# Fitting a minibinder to a glutaredoxin surface

A tryptophan sits in a loop of the target, a glutaredoxin family protein from Actinomycetota, flanked by a tyrosine and an arginine. A helical leucine, a histidine and several acidic residues share the site, which faces an 85-residue minibinder. The structures and binding outcomes here are all predictions, with no experimental data behind them.

Target sequence: MVVLTRAGCHLCDDAIAIVQAVCAETGDTWATRDIDADPELRRRYTDEVPVTFVDGAQHDYWRVDPSRLRTALTARRR

Starting binder: SIRMIALRLIREAGGDPEAAYRLVKAEVDGYRSAHGKEEAIRLIARLFRMLQRILAENDGDPEVMALTYAVINAATDIHKEVRAQ

Predicted structure:
Amino acid sequence: MVVLTRAGCHLCDDAIAIVQAVCAETGDTWATRDIDADPELRRRYTDEVPVTFVDGAQHDYWRVDPSRLRTALTARRR
Amino acid sequence: SIRMIALRLIREAGGDPEAAYRLVKAEVDGYRSAHGKEEAIRLIARLFRMLQRILAENDGDPEVMALTYAVINAATDIHKEVRAQ
């Protein structure tokens, strides 16, 4: 899964901590993308970061709930 | 100003999620009534950015951060609700 982030963003740090913990539990891989390194991502997502994606589909924005994320990652396998 | 609105919401909500929701919703509903749905959505986005700034300015103060998070969570919920209407 992917998290779109921005430098100096407390909510991004919170989202990363949740994603890291849930993915460690489920066995899923995850990565971050800095939107300011890509003008198209910056233009498209600047008001929504942090944005979480599961398999290329937007899962949530601004906040992420660990239970909802765990369900989304686990349900895909089943 | 958006900063004064954010600070008032933080103070008045007092860290209570239900109070934060009611206060943010009242602010947004009033603005929506006066200016329409699209302007209300933009107001919430401006409020959210200001709340993030206040959170960053108070890094290392867990009490102020917790008060700010209650309003952030309410703004997030209401933004999603208004966009869905």

On binder helix 3, Phe48, Gln52 and Leu55 together cover target His10, Leu11 and Trp62. Helix 4 runs from Tyr69, beside target Leu11 and Asp14, to Arg83, paired with target Glu48. Each variant is built on and compared with the reference, the best design so far.

## A45Y/R49N

When you put A45Y/R49N into the binder, predicted affinity for the target falls. On helix 3 of the reference, Ala45 grazes target Trp62 and Arg49 forms a salt bridge with target Asp47. The variant cannot be placed reliably, so crowding by the tyrosine and loss of the charge pair remain only possible causes. The starting design stays the reference.

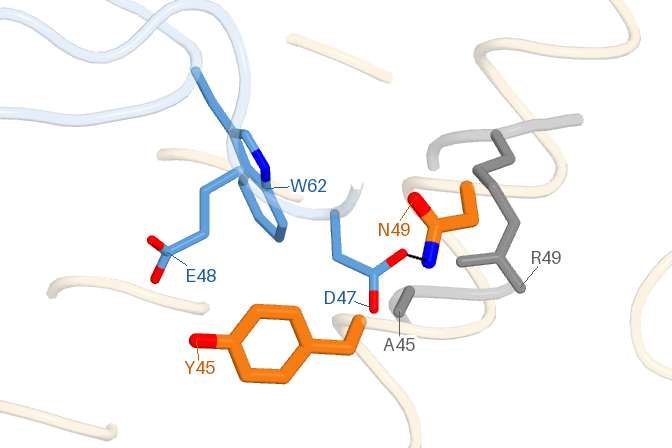
A45Y/R49N near target Asp47, Glu48 and Trp62, with old side chains gray, new ones orange and target residues blue. Dashes in these pictures mark polar contacts in a single prediction; a bond that most other predictions lack is treated as absent in the text.

## K80W/R83Y

K80W/R83Y on the target: a large predicted impairment. On helix 4, Lys80 pairs with target Asp60, lies against target Tyr61 and hydrogen-bonds to its backbone, while Arg83 pairs with target Glu48. Neutral aromatic rings cannot replace those salt bridges, which may be why no dependable complex emerges. Neither substitution is kept.

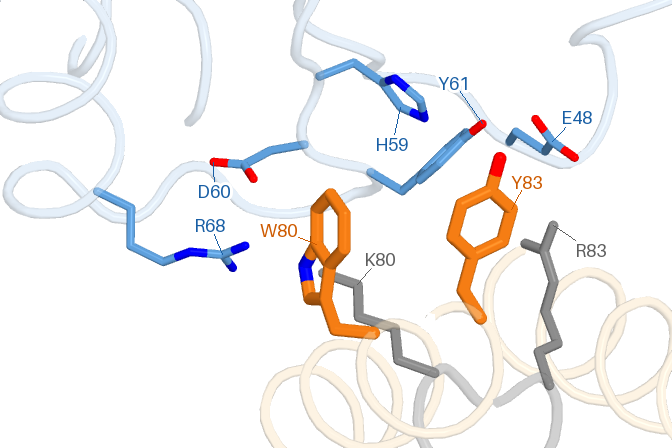
K80W/R83Y with target Glu48, His59, Asp60, Tyr61 and Arg68.

## F48W/L55T

Here's what F48W/L55T does to this binder: it lowers predicted affinity. Phe48 rests on target Leu11 and Trp62, and Leu55 on target His10. Tryptophan may be too bulky for the first site, or threonine too short for the second, but the variant's placement is uncertain. The reference stands.

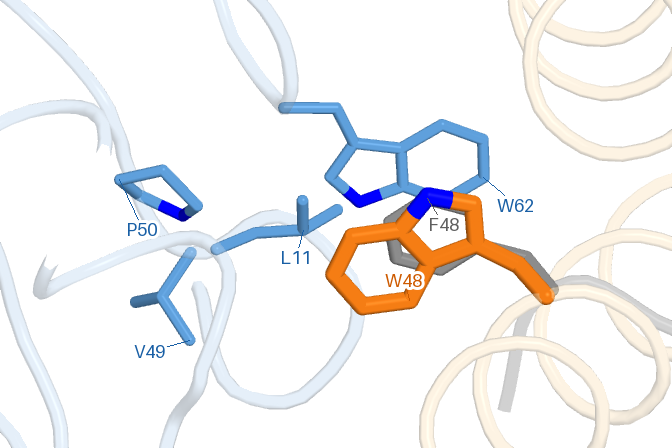
F48W with target Leu11, Val49, Pro50 and Trp62.

## Y69E/A75I

The predicted effect of Y69E/A75I on binding is strongly negative, and both are dropped. Tyr69 contacts target Leu11 and Arg63 and hydrogen-bonds to target Asp14, whereas Ala75 only brushes target Trp62. No trustworthy geometry emerges. Glutamate plausibly uncovers the leucine and repels the aspartate, though the isoleucine may contribute too.

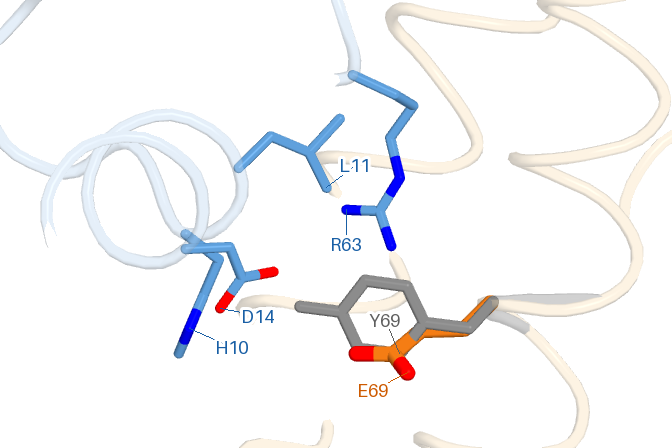
Y69E, overlaid on the reference's pose, with target His10, Leu11, Asp14 and Arg63.

## F48V/A56D

With F48V/A56D, the binder is predicted to bind the target much more tightly. Binder Val48 keeps the contact with target Trp62 but gives up Leu11. Asp56, like the alanine before it, skims target His10, and now also Gly8.

Elsewhere, binder Leu55 reaches target Leu11 and binder Met65 reaches target His10. Less favorably, binder Arg49 approaches the like-charged target Arg6, and Lys80 loses its backbone hydrogen bond to target Tyr61. The smaller valine may let the helices settle differently, but neither substitution is tested alone. This variant becomes the reference.

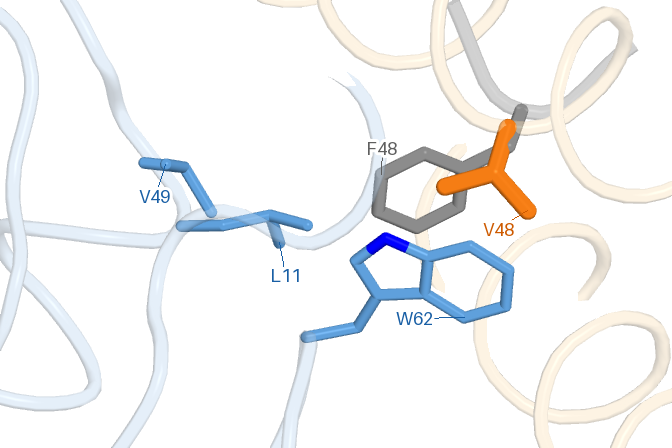
F48V with target Leu11, Val49 and Trp62.

## H79N

When you put H79N into helix 4, predicted affinity falls sharply. His79 hydrogen-bonds to target Tyr61 and lies against both Tyr61 and Trp62. Asparagine keeps the hydrogen bond and the tryptophan contact but loses the tyrosine packing, suggesting that the histidine ring matters beyond its polarity. A new contact between binder Ile44 and target Trp62 does not compensate, and histidine stays.

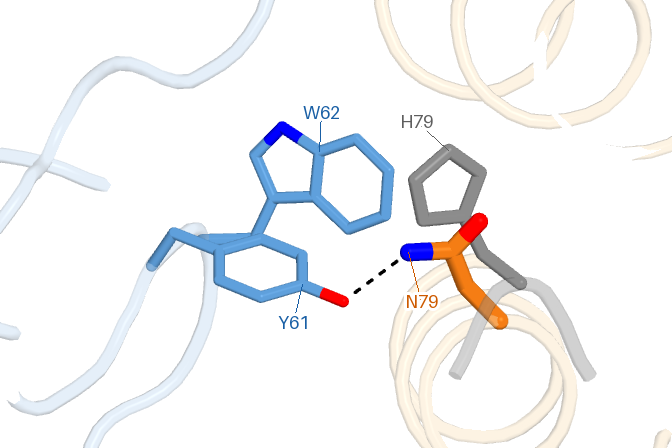
H79N with target Tyr61 and Trp62.

## D59N/Y69P

D59N/Y69P on the target: a predicted impairment. The binder's loop residue Asp59 touches target His10, and Tyr69 spans target Leu11, Asp14 and Arg63. Neither replacement holds a lasting contact. Proline also lacks a backbone amide hydrogen and may disturb helix 4. The reference is unchanged.

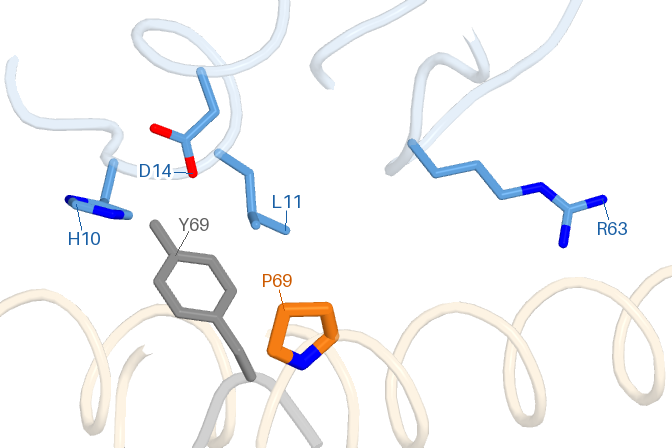
Y69P with target His10, Leu11, Asp14 and Arg63.

## Q52E/A75I

Here's what Q52E/A75I does to this binder: it greatly lowers computed affinity. Glu52 retains glutamine's contact with target Leu11 and adds Cys9, while Ile75 loses alanine's faint touch on target Trp62. Binder Tyr69 also stops packing against target Asp14. Burying a carboxylate beside nonpolar residues may be costly, although the isoleucine's share is unknown. Both are discarded.

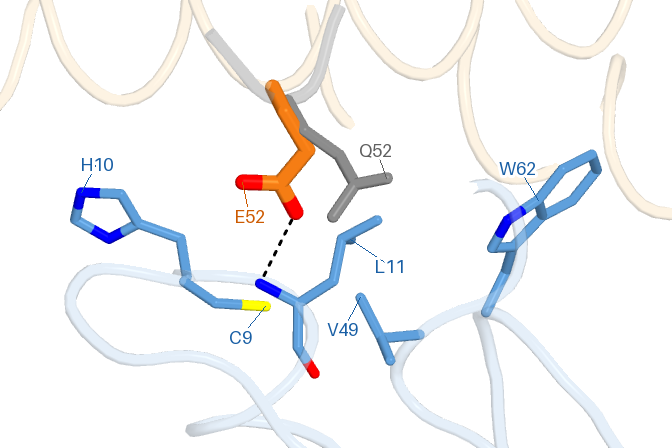
Q52E with target Cys9, His10, Leu11, Val49 and Trp62.

## Q52E/K80L

The modelled effect of Q52E/K80L on binding is negative. Glu52 now forms a salt bridge with target Arg6, but Leu80 gives up lysine's contacts with target Asp60 and Tyr61. Binder Arg49 also loses its bridge to target Asp47, and His79 its hydrogen bond to target Tyr61. The new charge pair seems too little to cover these losses, and the reference holds.

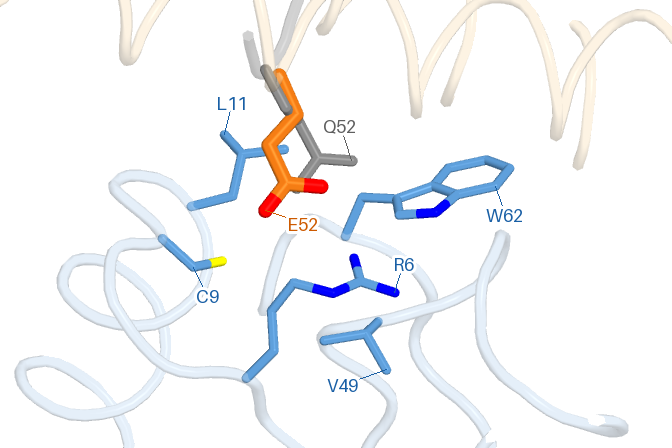
Q52E with target Arg6, Cys9, Leu11, Val49 and Trp62.

## H79W

With H79W, the binder is predicted to bind far less tightly. Histidine fits against target Tyr61 and Trp62, whereas the tryptophan variant has no reliable bound arrangement. Taken with H79N, this suggests a need for a compact ring that can also hydrogen-bond. His79 is retained.

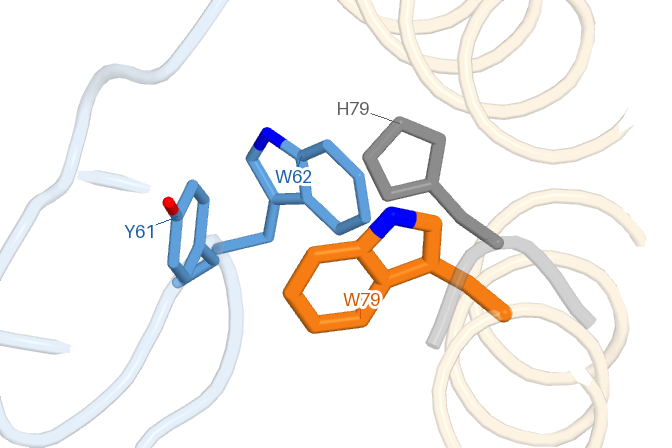
H79W with target Tyr61 and Trp62.

## I44Y

When you put I44Y into helix 3, computed affinity falls. Both side chains only graze target Trp62, and binder Lys80 even gains hydrogen bonds to the backbone of target Tyr61 and Arg63. The contacts do not explain this result. Isoleucine stays.

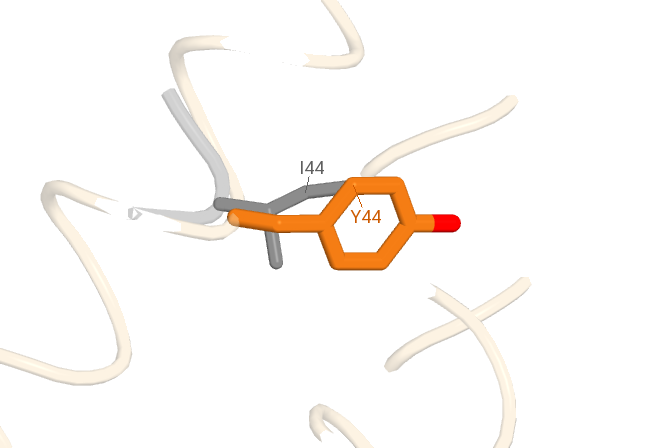
I44Y, with no target residue near enough to be drawn.

## I72T

I72T on the target: a severe predicted impairment. On helix 4, both Ile72 and Thr72 touch target Leu11. Threonine, however, is smaller and brings a hydroxyl to a nonpolar contact, so it probably buries the leucine less well. The reference keeps isoleucine.

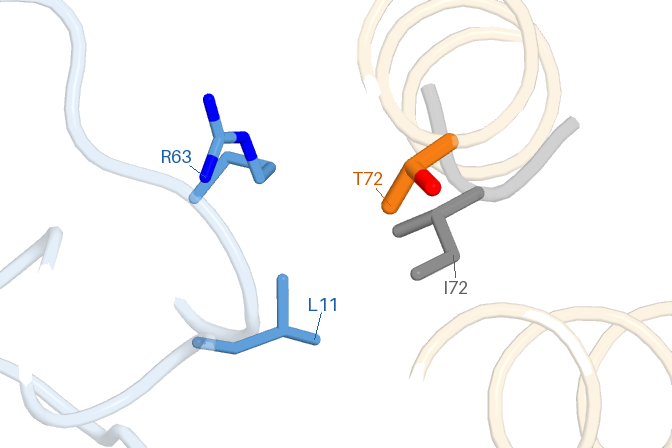
I72T with target Leu11 and Arg63.

## N73D/H79A

Here's what N73D/H79A does to this binder: it lowers expected affinity. Asp73 turns a hydrogen bond with target Arg63 into a salt bridge, while Ala79 still touches target Trp62 but abandons Tyr61. The loss is milder than with H79N, so the new bridge may offset some damage, though N73D is never tested alone. Neither is carried forward.

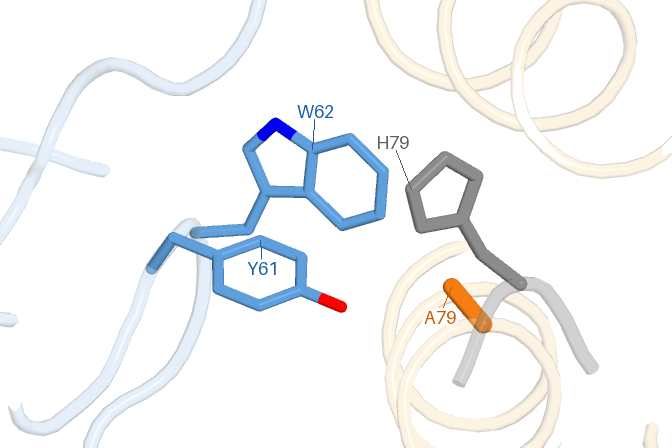
H79A with target Tyr61 and Trp62.

## D59S/R83A

The predicted effect of D59S/R83A on binding is negative. Ser59 only skims target His10, where aspartate sits against it. Arg83 has just marginal contact with target Glu48 and Tyr61 in this reference, and alanine has none that lasts. Small losses at both ends of the interface may add up. The reference remains.

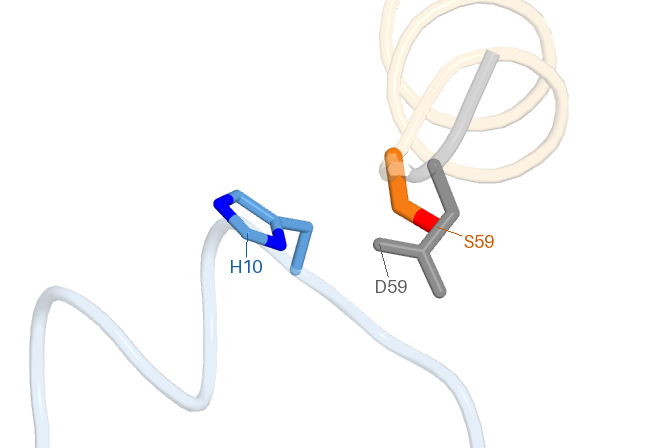
D59S with target His10.

## R49Y/N73F

With R49Y/N73F, the binder is expected to bind less tightly. Binder Tyr49 loses the salt bridge to target Asp47, and Phe73 leans on target Arg63 without asparagine's hydrogen bond. Binder Asp77 gains a bridge to that arginine, and Arg83 a hydrogen bond to target Tyr61, but these apparently fall short of compensating. Both substitutions are dropped.

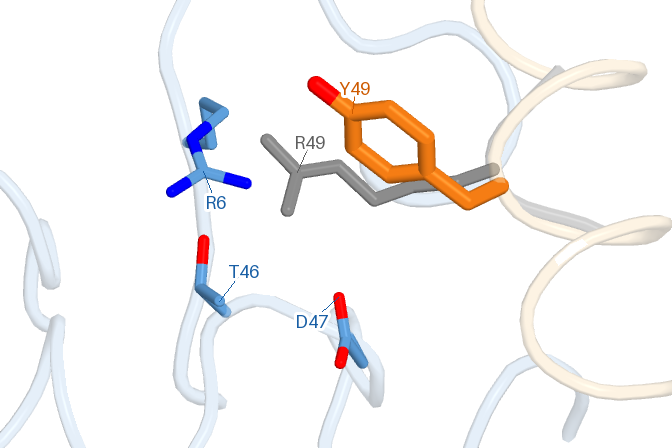
R49Y with target Arg6, Thr46 and Asp47.

## R49N/Q52K

When you put R49N/Q52K into the binder, predicted affinity rises. Binder Asn49 trades the salt bridge with target Asp47 for packing and a hydrogen bond to its backbone, and removes a positive charge from beside target Arg6. Lys52 still lies along target Leu11 and adds a hydrogen bond to the backbone of target Val49.

These bonds plausibly anchor helix 3 to the target loop. R49N also appears in the unfavorable A45Y/R49N variant, so the credit belongs to the present pair as a whole. This is the new reference.

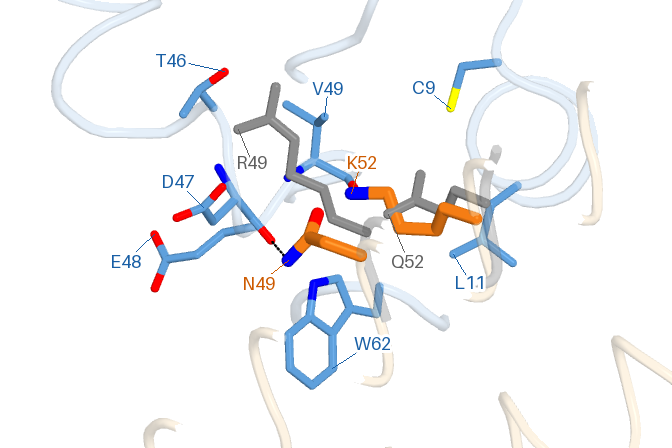
R49N/Q52K with target Cys9, Leu11, Thr46, Asp47, Glu48, Val49 and Trp62.

## K52L/T76A

K52L/T76A on the target: a large predicted impairment. Leucine cannot make lysine's hydrogen bond to target Val49, and alanine offers less surface than Thr76 to target Trp62 and Arg63. Either loss could matter, but the complex is too uncertain to inspect. The reference stands.

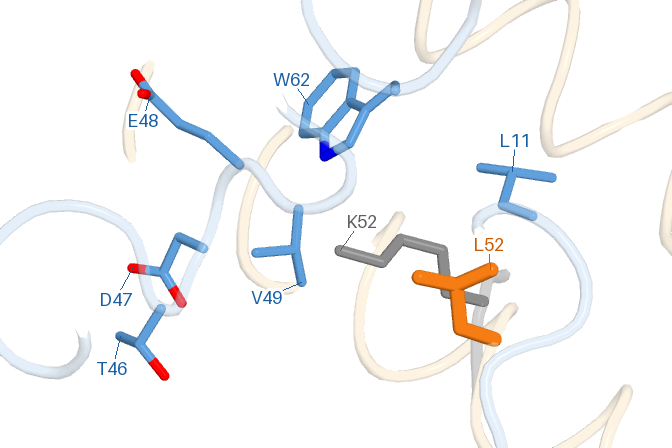
K52L with target Leu11, Thr46, Asp47, Glu48, Val49 and Trp62.

## T76I

Here's what T76I does to this binder: it raises predicted affinity. This helix 4 position contacts target Trp62 and Arg63 both before and after. Isoleucine keeps threonine's branched shape with more hydrocarbon and no hydroxyl, which probably suits the indole ring and the arginine's aliphatic stem. The substitution is kept.

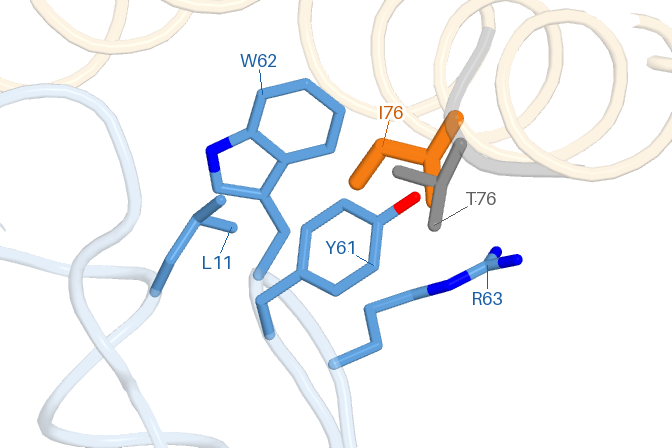
T76I with target Leu11, Tyr61, Trp62 and Arg63.

## F48V/R49N/Q52K/A56D/T76I

The best design overall combines these substitutions. It has a confidently modelled interface and is predicted to bind far better than the start.

Final binder: SIRMIALRLIREAGGDPEAAYRLVKAEVDGYRSAHGKEEAIRLIARLVNMLKRILDENDGDPEVMALTYAVINAAIDIHKEVRAQ

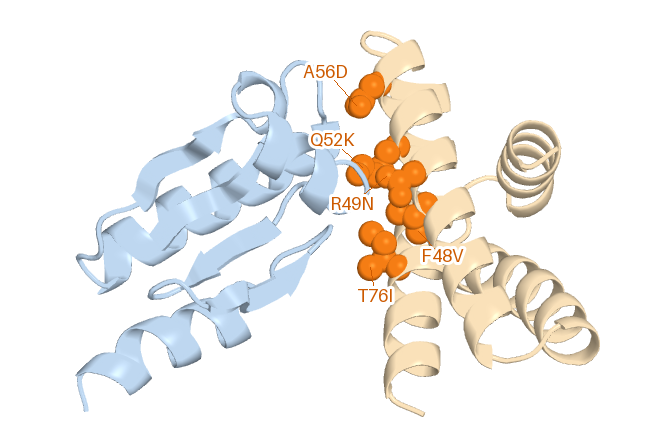
The final complex, with the target pale blue, the binder pale orange and side chains that differ from the start as orange spheres.

## What this target wants

At the center, the predictions favor branched nonpolar side chains: binder Val48 and Ile76 against target Trp62, and Ile72 against target Leu11. Isoleucine beats threonine at both 72 and 76 in single substitutions. Binder His79 is similarly well supported, offering target Tyr61 a compact ring and a hydrogen bond.

Around that center, they favor matched polar groups. Binder Asn49 and Lys52 bond to the backbone of target Asp47 and Val49. Binder Tyr69 meets target Asp14, Lys80 meets target Asp60, and Asn73 and Asp77 meet target Arg63. Target His10 is surrounded by binder Leu55, Asp56, Asp59 and Met65. These preferences, like that for Val48, rest on paired substitutions or contacts alone and are less certain.

The predictions favor avoiding any of the tested replacements for His79, a hydroxyl at 72 and tyrosine at 44. Paired variants also argue against glutamate at binder position 52, removing Tyr69 or Lys80, and swapping polar partners for large aromatics. An added salt bridge or hydrogen bond does not by itself ensure better predicted binding.